Binder design against an HK97 gp10 family phage protein

Target sequence: MGDFQSQVSEWVRQTEERLTAVFRESAQRVISDMQSRVPVDTGFLKSSLQVSTDAPVPADRKPPPGAAPAYNPTAATLAIAGAEIGDTLYASYSAVYARRVNYGFVGTDSLGRTYNQAGRHFVGLAAQRWPQIVAEVCAELQASAGR

Starting binder: MIIERLSKKLGVQLGIDDDGDFYLVAAGERRYLSDEDPTTVRIVEDHLKGPDPLAYMAKDNLELTPPTPDDPSIPTPTITIKLKKI

The predicted pose of the binder on its target:
Amino acid sequence: MGDFQSQVSEWVRQTEERLTAVFRESAQRVISDMQSRVPVDTGFLKSSLQVSTDAPVPADRKPPPGAAPAYNPTAATLAIAGAEIGDTLYASYSAVYARRVNYGFVGTDSLGRTYNQAGRHFVGLAAQRWPQIVAEVCAELQASAGR
Amino acid sequence: MIIERLSKKLGVQLGIDDDGDFYLVAAGERRYLSDEDPTTVRIVEDHLKGPDPLAYMAKDNLELTPPTPDDPSIPTPTITIKLKKI
């Protein structure tokens, strides 16, 4: 009979736990969607993705001579899995040319030739999926819990 | 905070003290949730039996900031994803 405090406390705990699970899974899905859109030549741009809880990474990495490093998703997966209420995740590309590929480039070379490279917008297109991704994850979690 | 969300839904002022105990604020005084108070019992039971708030709370508290191409202080395309304190 004195368990109303326990019932409310358990509801709060369960709701926070479920909301955190939605956050982590939704973050994983939007980042995966972004990676599926990244143009792949050598794979360096795709491999330059970093996920951080501190700050966006600088775009200061040049492609190495020879083979590009493979993308290892482990660091990103661990950063997402560790995210808690109040945290911020930054998903950013450290390749020096990431901005030009994503947004495009307009310029003139030393021969006077004009370039107008259309942006691929792989970051923004993935970001547009966010409301749908969150809704899908909530629906899946609610269906598995019978609610 | 989830307690503030619950307060808005139920139309009452709820709080939580340092020991983790929930209370209503009425006439400037704390009235702790008790199964001996039929009004408090009804309010808590209606909330616990009410619609699941998960999708509503996720929409309100999970924010994604898309990249901003005009900001030179952010030299790389970035998605920022935040889970607000509740």

All structures and outcomes here are model predictions, not laboratory measurements.

1. Problem: What does Phe22 to Leu do in the binder's third strand? Solution: Predicted affinity is essentially unchanged, so the starting design remains the current lead. Phe22 rests on the target's Gln5 and Val8, with a backbone hydrogen bond to Gln5, while Leu makes no steady contact. These interactions appear dispensable.

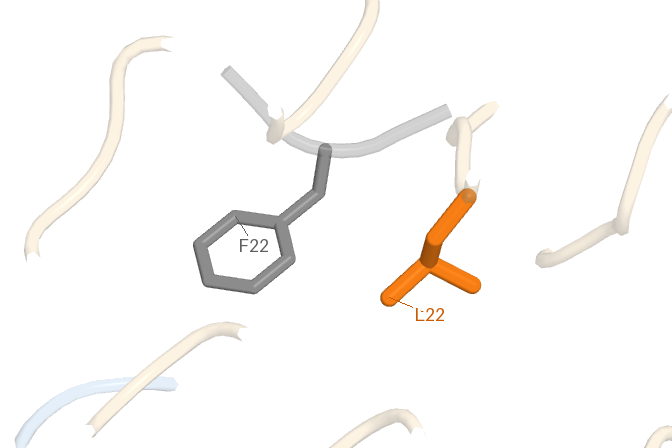
Phe22 to Leu, with the old binder overlaid on the new pose, the old side chain gray and the new orange; target residues, blue in these close-ups, are too distant to appear. These views use one predicted model apiece and draw its polar contacts as dashes; some don't hold up in repeat predictions, and the text doesn't count them.

2. Problem: How do the binder strand edits Leu62 to Trp and Ile81 to Val fare together? Solution: The variant falls far behind in the prediction and is dropped. Both original residues touch the target's Phe23 and Trp130, and the variant cannot be placed reliably. Crowding by Trp or lost packing with Val could be responsible.

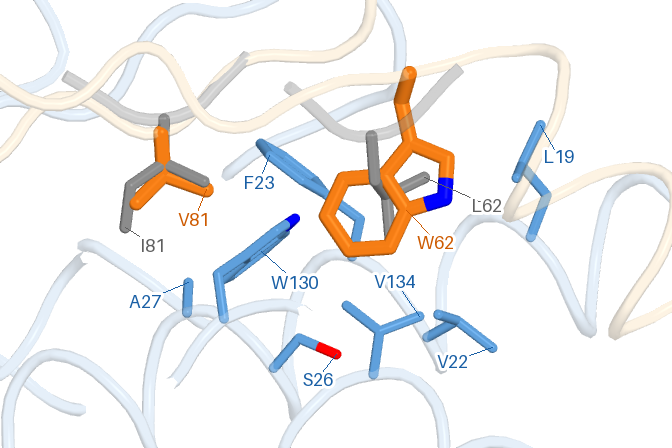
Ile81 to Val and Leu62 to Trp near target Leu19, Val22, Phe23, Ala27 and Trp130.

3. Problem: What follows from Ile74 to Ala in a binder loop? Solution: The variant ties with the current lead and is not kept. Ile74's backbone hydrogen-bonds to the target's Arg99, which Ala only grazes, suggesting that this bond contributes little.

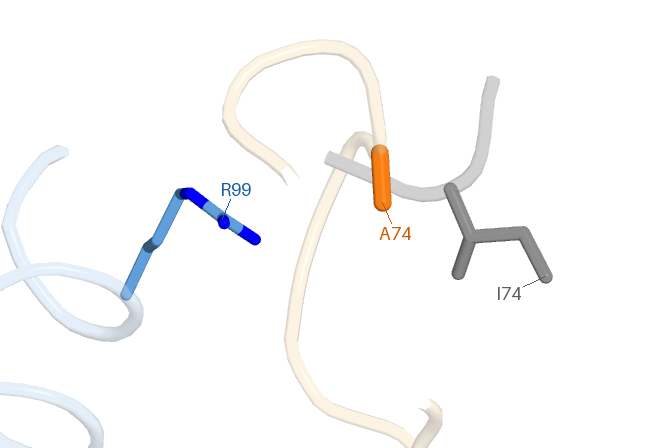
Ile74 to Ala beside target Arg99.

4. Problem: What if the binder takes Ala58 to Phe in its second helix, plus Ile74 to Trp? Solution: The pair is expected to reduce affinity and is discarded. Phe58 fills out Ala's faint contact with target Val22, Val134 and Cys138, and Trp74 reaches target Pro56. However, binder Leu54, Ala55 and Met57 lose contacts, so the added bulk may displace the helix.

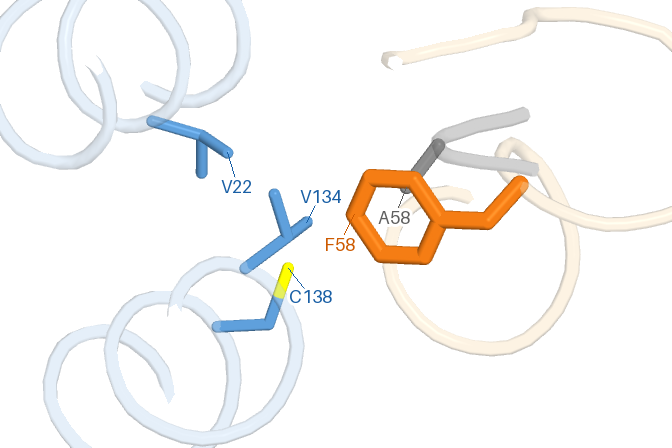
Ala58 to Phe near target Val22, Val134 and Cys138, with the old binder overlaid on the new pose.

5. Problem: How does Leu33 to Phe affect a binder loop? Solution: The score is about level, and the current lead stays. Leu only brushes the target's Gln5, whereas Phe lies against its Phe4. Binder His47 meanwhile loses target Trp11, perhaps offsetting the new aromatic contact.

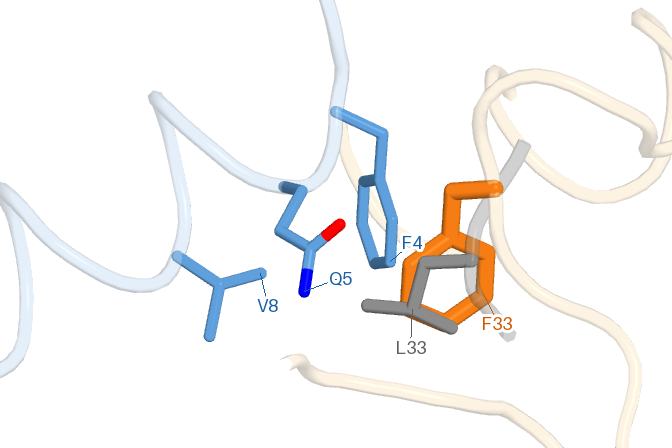
Leu33 to Phe near target Phe4, Gln5 and Val8.

6. Problem: What comes of the binder strand edits Asp21 to Lys, Ile79 to Arg and Leu83 to Val? Solution: This variant is inferior by the score and is set aside. No dependable pose emerges. Asp21 hardly meets the target, but Ile79 covers target Met34, Val123 and Ala127, and Leu83 covers Leu19, Thr20, Phe23 and Ile85. A charge in the first patch or a smaller side chain in the second could disrupt hydrophobic packing.

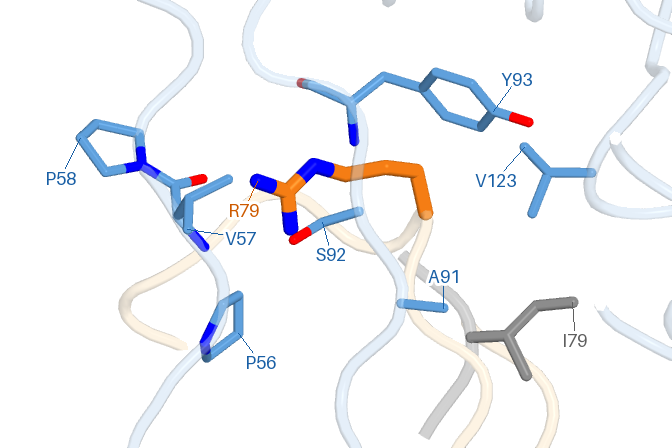
Ile79 to Arg near target Ala91, Tyr93 and Val123, with the variant overlaid on the earlier pose.

7. Problem: What about Leu83 to Phe in the binder's last strand? Solution: The edit is expected to enhance affinity, and the variant becomes the current lead. Phe keeps Leu's packing and its backbone hydrogen bonds to target Gly86 and Asp87, and also reaches target Glu84. The broader ring probably covers this largely nonpolar patch more fully.

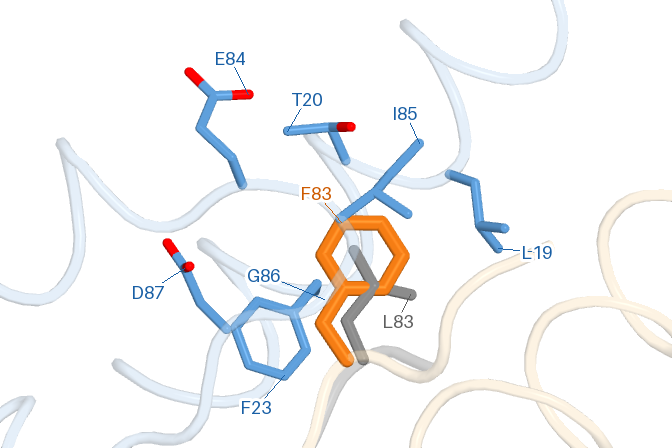
Leu83 to Phe among target Leu19, Thr20, Phe23, Glu84 and Ile85.

8. Problem: How does the binder respond to His47 to Trp in its first helix, Leu62 to Trp and Phe83 to Arg? Solution: Predicted affinity drops sharply, and none is retained. Trp47 touches target Trp11 as His does. Arg83 gains hydrogen bonds to target Thr20 and Ala83 but leaves Leu19. Trp62 reaches target Val134 but gives up Val22 and the backbone bond to Trp130. Both variants with Trp62 fare very poorly, which casts suspicion on it without isolating it.

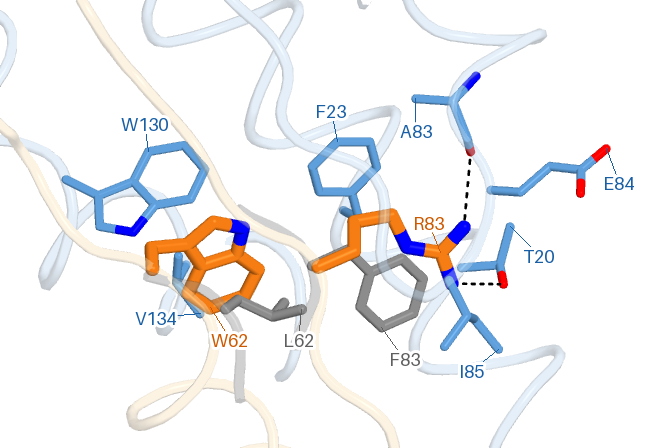
Phe83 to Arg and Leu62 to Trp near target Thr20, Phe23, Ile85, Trp130 and Val134.

9. Problem: Where do Phe22 to Trp, Leu62 to Gln and the loop edit Pro69 to Lys leave the binder? Solution: It comes out behind in the prediction, so the current lead stands. Trp22 adds packing on target Val12 and hydrogen bonds to Gln5 and Ser9. But polar Gln62 abandons target Val22, Phe23 and Trp130 for Pro131, and Lys69 nearly loses Pro's contact with target Tyr103. The losses seem to outweigh the gains.

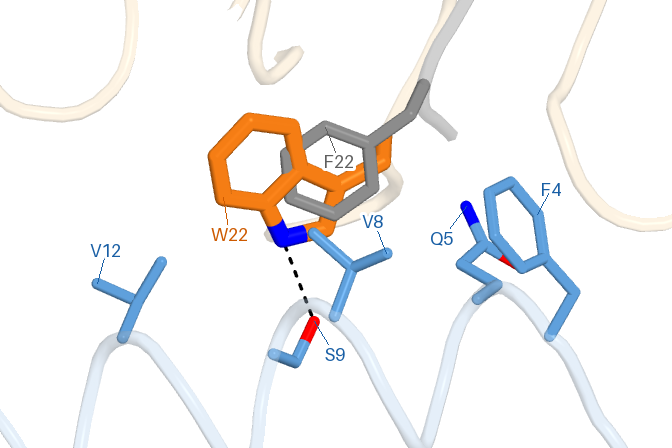
Phe22 to Trp near target Gln5, Val8, Ser9 and Val12.

10. Problem: What is the effect of Ile81 to Phe in the binder's last strand? Solution: The variant comes out far ahead in the prediction and takes over as the current lead. Phe retains target Phe23, Ala27, Trp130 and the backbone pairing with Leu89, while adding packing on Val30, Ile31 and Leu89. It likely fills a hydrophobic pocket that Ile leaves partly empty. Elsewhere, binder Leu6 and Ser7 meet target Trp11, and binder Asp52 loses its salt bridge to target Arg18.

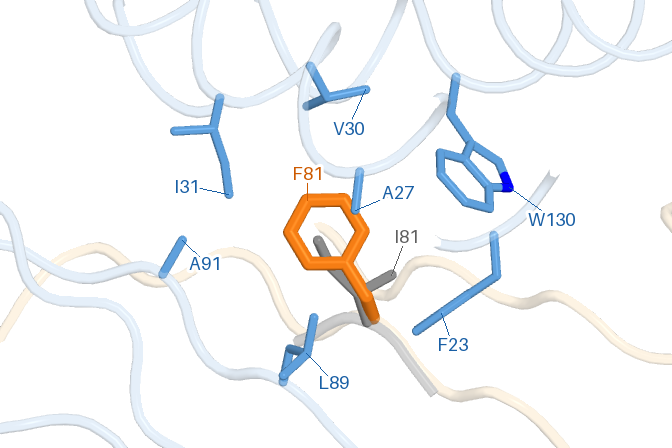
Ile81 to Phe among target Phe23, Ala27, Val30, Ile31, Leu89 and Trp130.

11. Problem: What do the binder loop edits Glu36 to Met and Thr76 to Asn produce? Solution: The variant is superior by the score, and both edits carry forward. Nonpolar Met settles against target Phe4, which Glu scarcely touches. Asn keeps Thr's hydrogen bond to the backbone of target Tyr93, adds one to that of Val57 and contacts Ala59. Either edit could account for the gain.

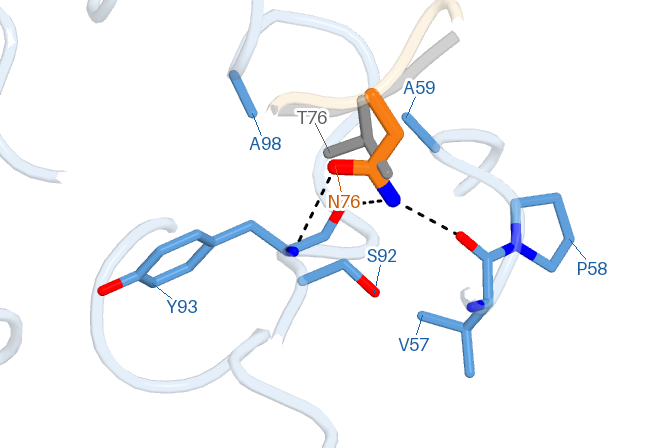
Thr76 to Asn near target Val57, Ala59 and Tyr93.

12. Problem: How does Pro67 to Asn play out in a binder loop? Solution: No real change in affinity is expected, and Pro stays. Asn trades packing on target Val123 and Gly124 for hydrogen bonds to Tyr103, apparently an even exchange.

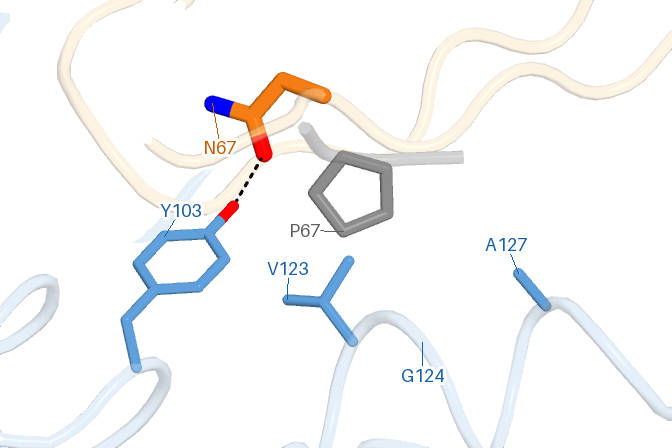
Pro67 to Asn near target Tyr103, Val123 and Gly124.

13. Problem: What happens with Asp46 to Tyr in the binder's first helix and Pro66 to Tyr and Pro72 to Glu in a loop? Solution: Together they are expected to enhance affinity, and all enter the current lead. Positions 46 and 72 have no steady target contact before or after. Pro66 just skims target Ala127, whereas Tyr lies across Tyr103, Val123, Gly124 and Ala127 and hydrogen-bonds to Asn102. Its ring and hydroxyl suit this mixed surface, making it a plausible but unproven source of the gain.

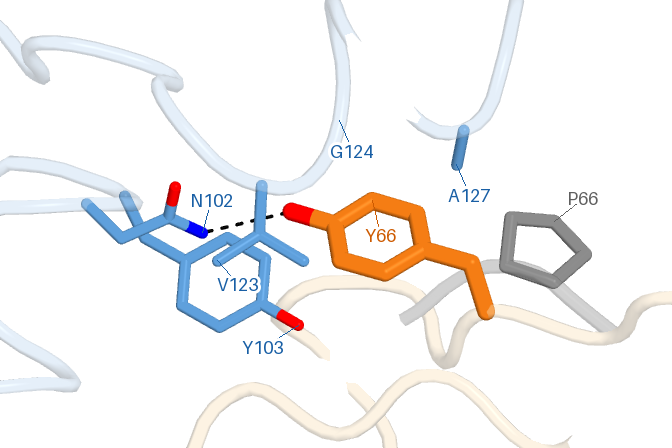
Pro66 to Tyr near target Asn102, Tyr103, Val123, Gly124 and Ala127.

14. Problem: What does Phe22 to Leu do in this version of the binder? Solution: The prediction is again about even, and Phe remains. Neither side chain now holds a steady target contact, which fits the neutral result.

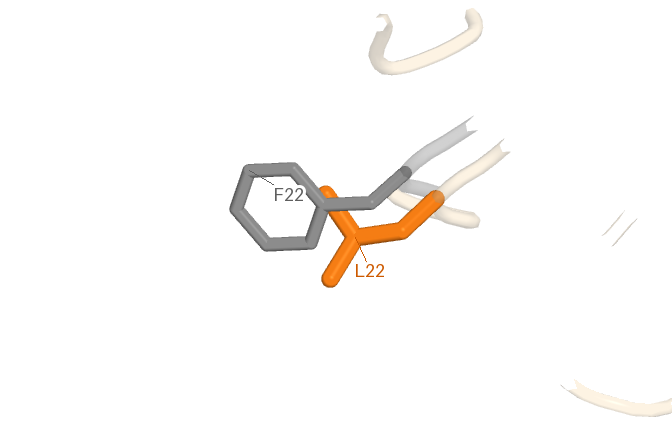
Phe22 to Leu, with no target residue near enough to be drawn.

15. Problem: How does Lys85 to Leu fare at the binder's tail? Solution: It scores much like the current lead and is not adopted. Both side chains lean on target Ile85, so Lys's carbon chain may already supply what Leu offers.

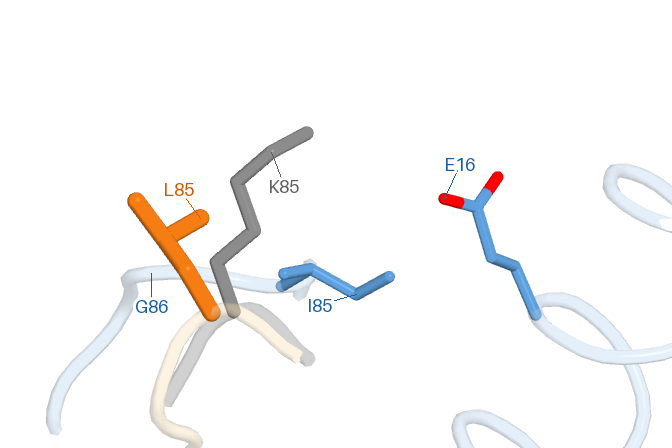
Lys85 to Leu near target Glu16, Ile85 and Gly86.

16. Problem: What results from Leu62 to Ile in the binder's fifth strand? Solution: Predicted affinity holds roughly steady, and Leu is kept. Ile still contacts target Val22 and Phe23, loses Leu19, and packs against Trp130 instead of hydrogen-bonding to it. A similarly sized hydrophobic side chain seems to serve equally well.

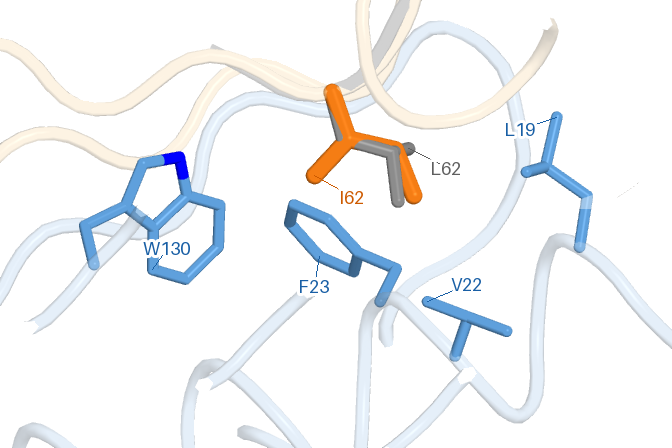
Leu62 to Ile near target Leu19, Val22, Phe23 and Trp130.

17. Problem: What about Val12 to His in the binder's second strand, with Pro77 to His in a loop? Solution: The variant is greatly inferior by the score and is dropped. Val12 nestles against target Gln7, Val8 and Trp11, but His barely reaches Gln7. His77 gains hydrogen bonds to the backbone of target Tyr93 and Arg99 but loses Pro's packing on Asn102 and Val123. Losing compact nonpolar packing at either site may explain the decline.

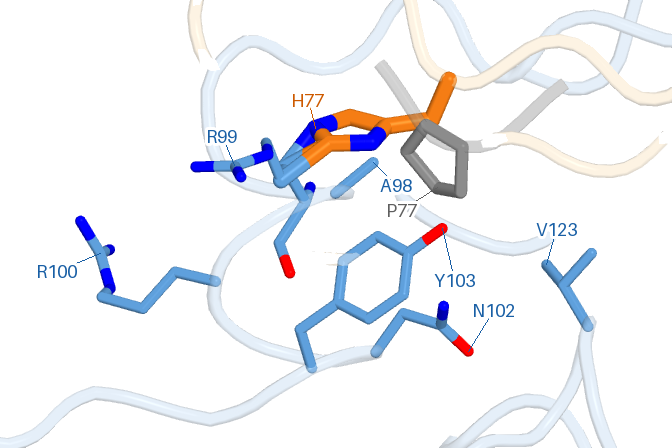
Pro77 to His near target Ala98, Arg99, Asn102, Tyr103 and Val123.

The best design overall is variant 13, which is far ahead of the start in the prediction and has a confidently modelled interface. It carries Glu36 to Met, Asp46 to Tyr, Pro66 to Tyr, Pro72 to Glu, Thr76 to Asn, Ile81 to Phe and Leu83 to Phe.

Final binder: MIIERLSKKLGVQLGIDDDGDFYLVAAGERRYLSDMDPTTVRIVEYHLKGPDPLAYMAKDNLELTYPTPDDESIPNPTITFKFKKI

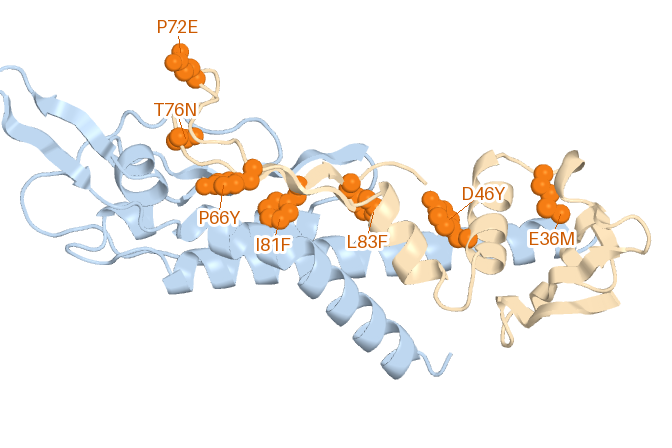
The final complex, with the target pale blue, the binder pale orange and side chains that differ from the start as orange spheres.

What does this target want from a binder? The predictions favor a strand that pairs with target Gly86, Asp87, Leu89 and Ala91 and presents hydrophobic side chains. The clearest support is for binder Phe81, in the pocket around target Phe23, Val30, Ile31 and Trp130, and binder Phe83, against target Leu19 and Ile85. Leu or Ile suits binder position 62. With support only from combined edits, the predictions also favor binder Tyr66 near target Tyr103, Asn76 bonding to the target backbone, Met36 on target Phe4, and keeping Val12, Pro77 and Ile79.

Binder positions 22, 33, 67, 74 and 85 tolerate the single edits tried. The edits to be wary of, all seen only in combination, are Trp or Gln at 62, Arg at 79, Arg or Val at 83, Val at 81, Phe at 58 and His at 12 or 77. In these predictions, extra hydrogen bonds do not rescue variants that give up hydrophobic packing at the heart of the interface.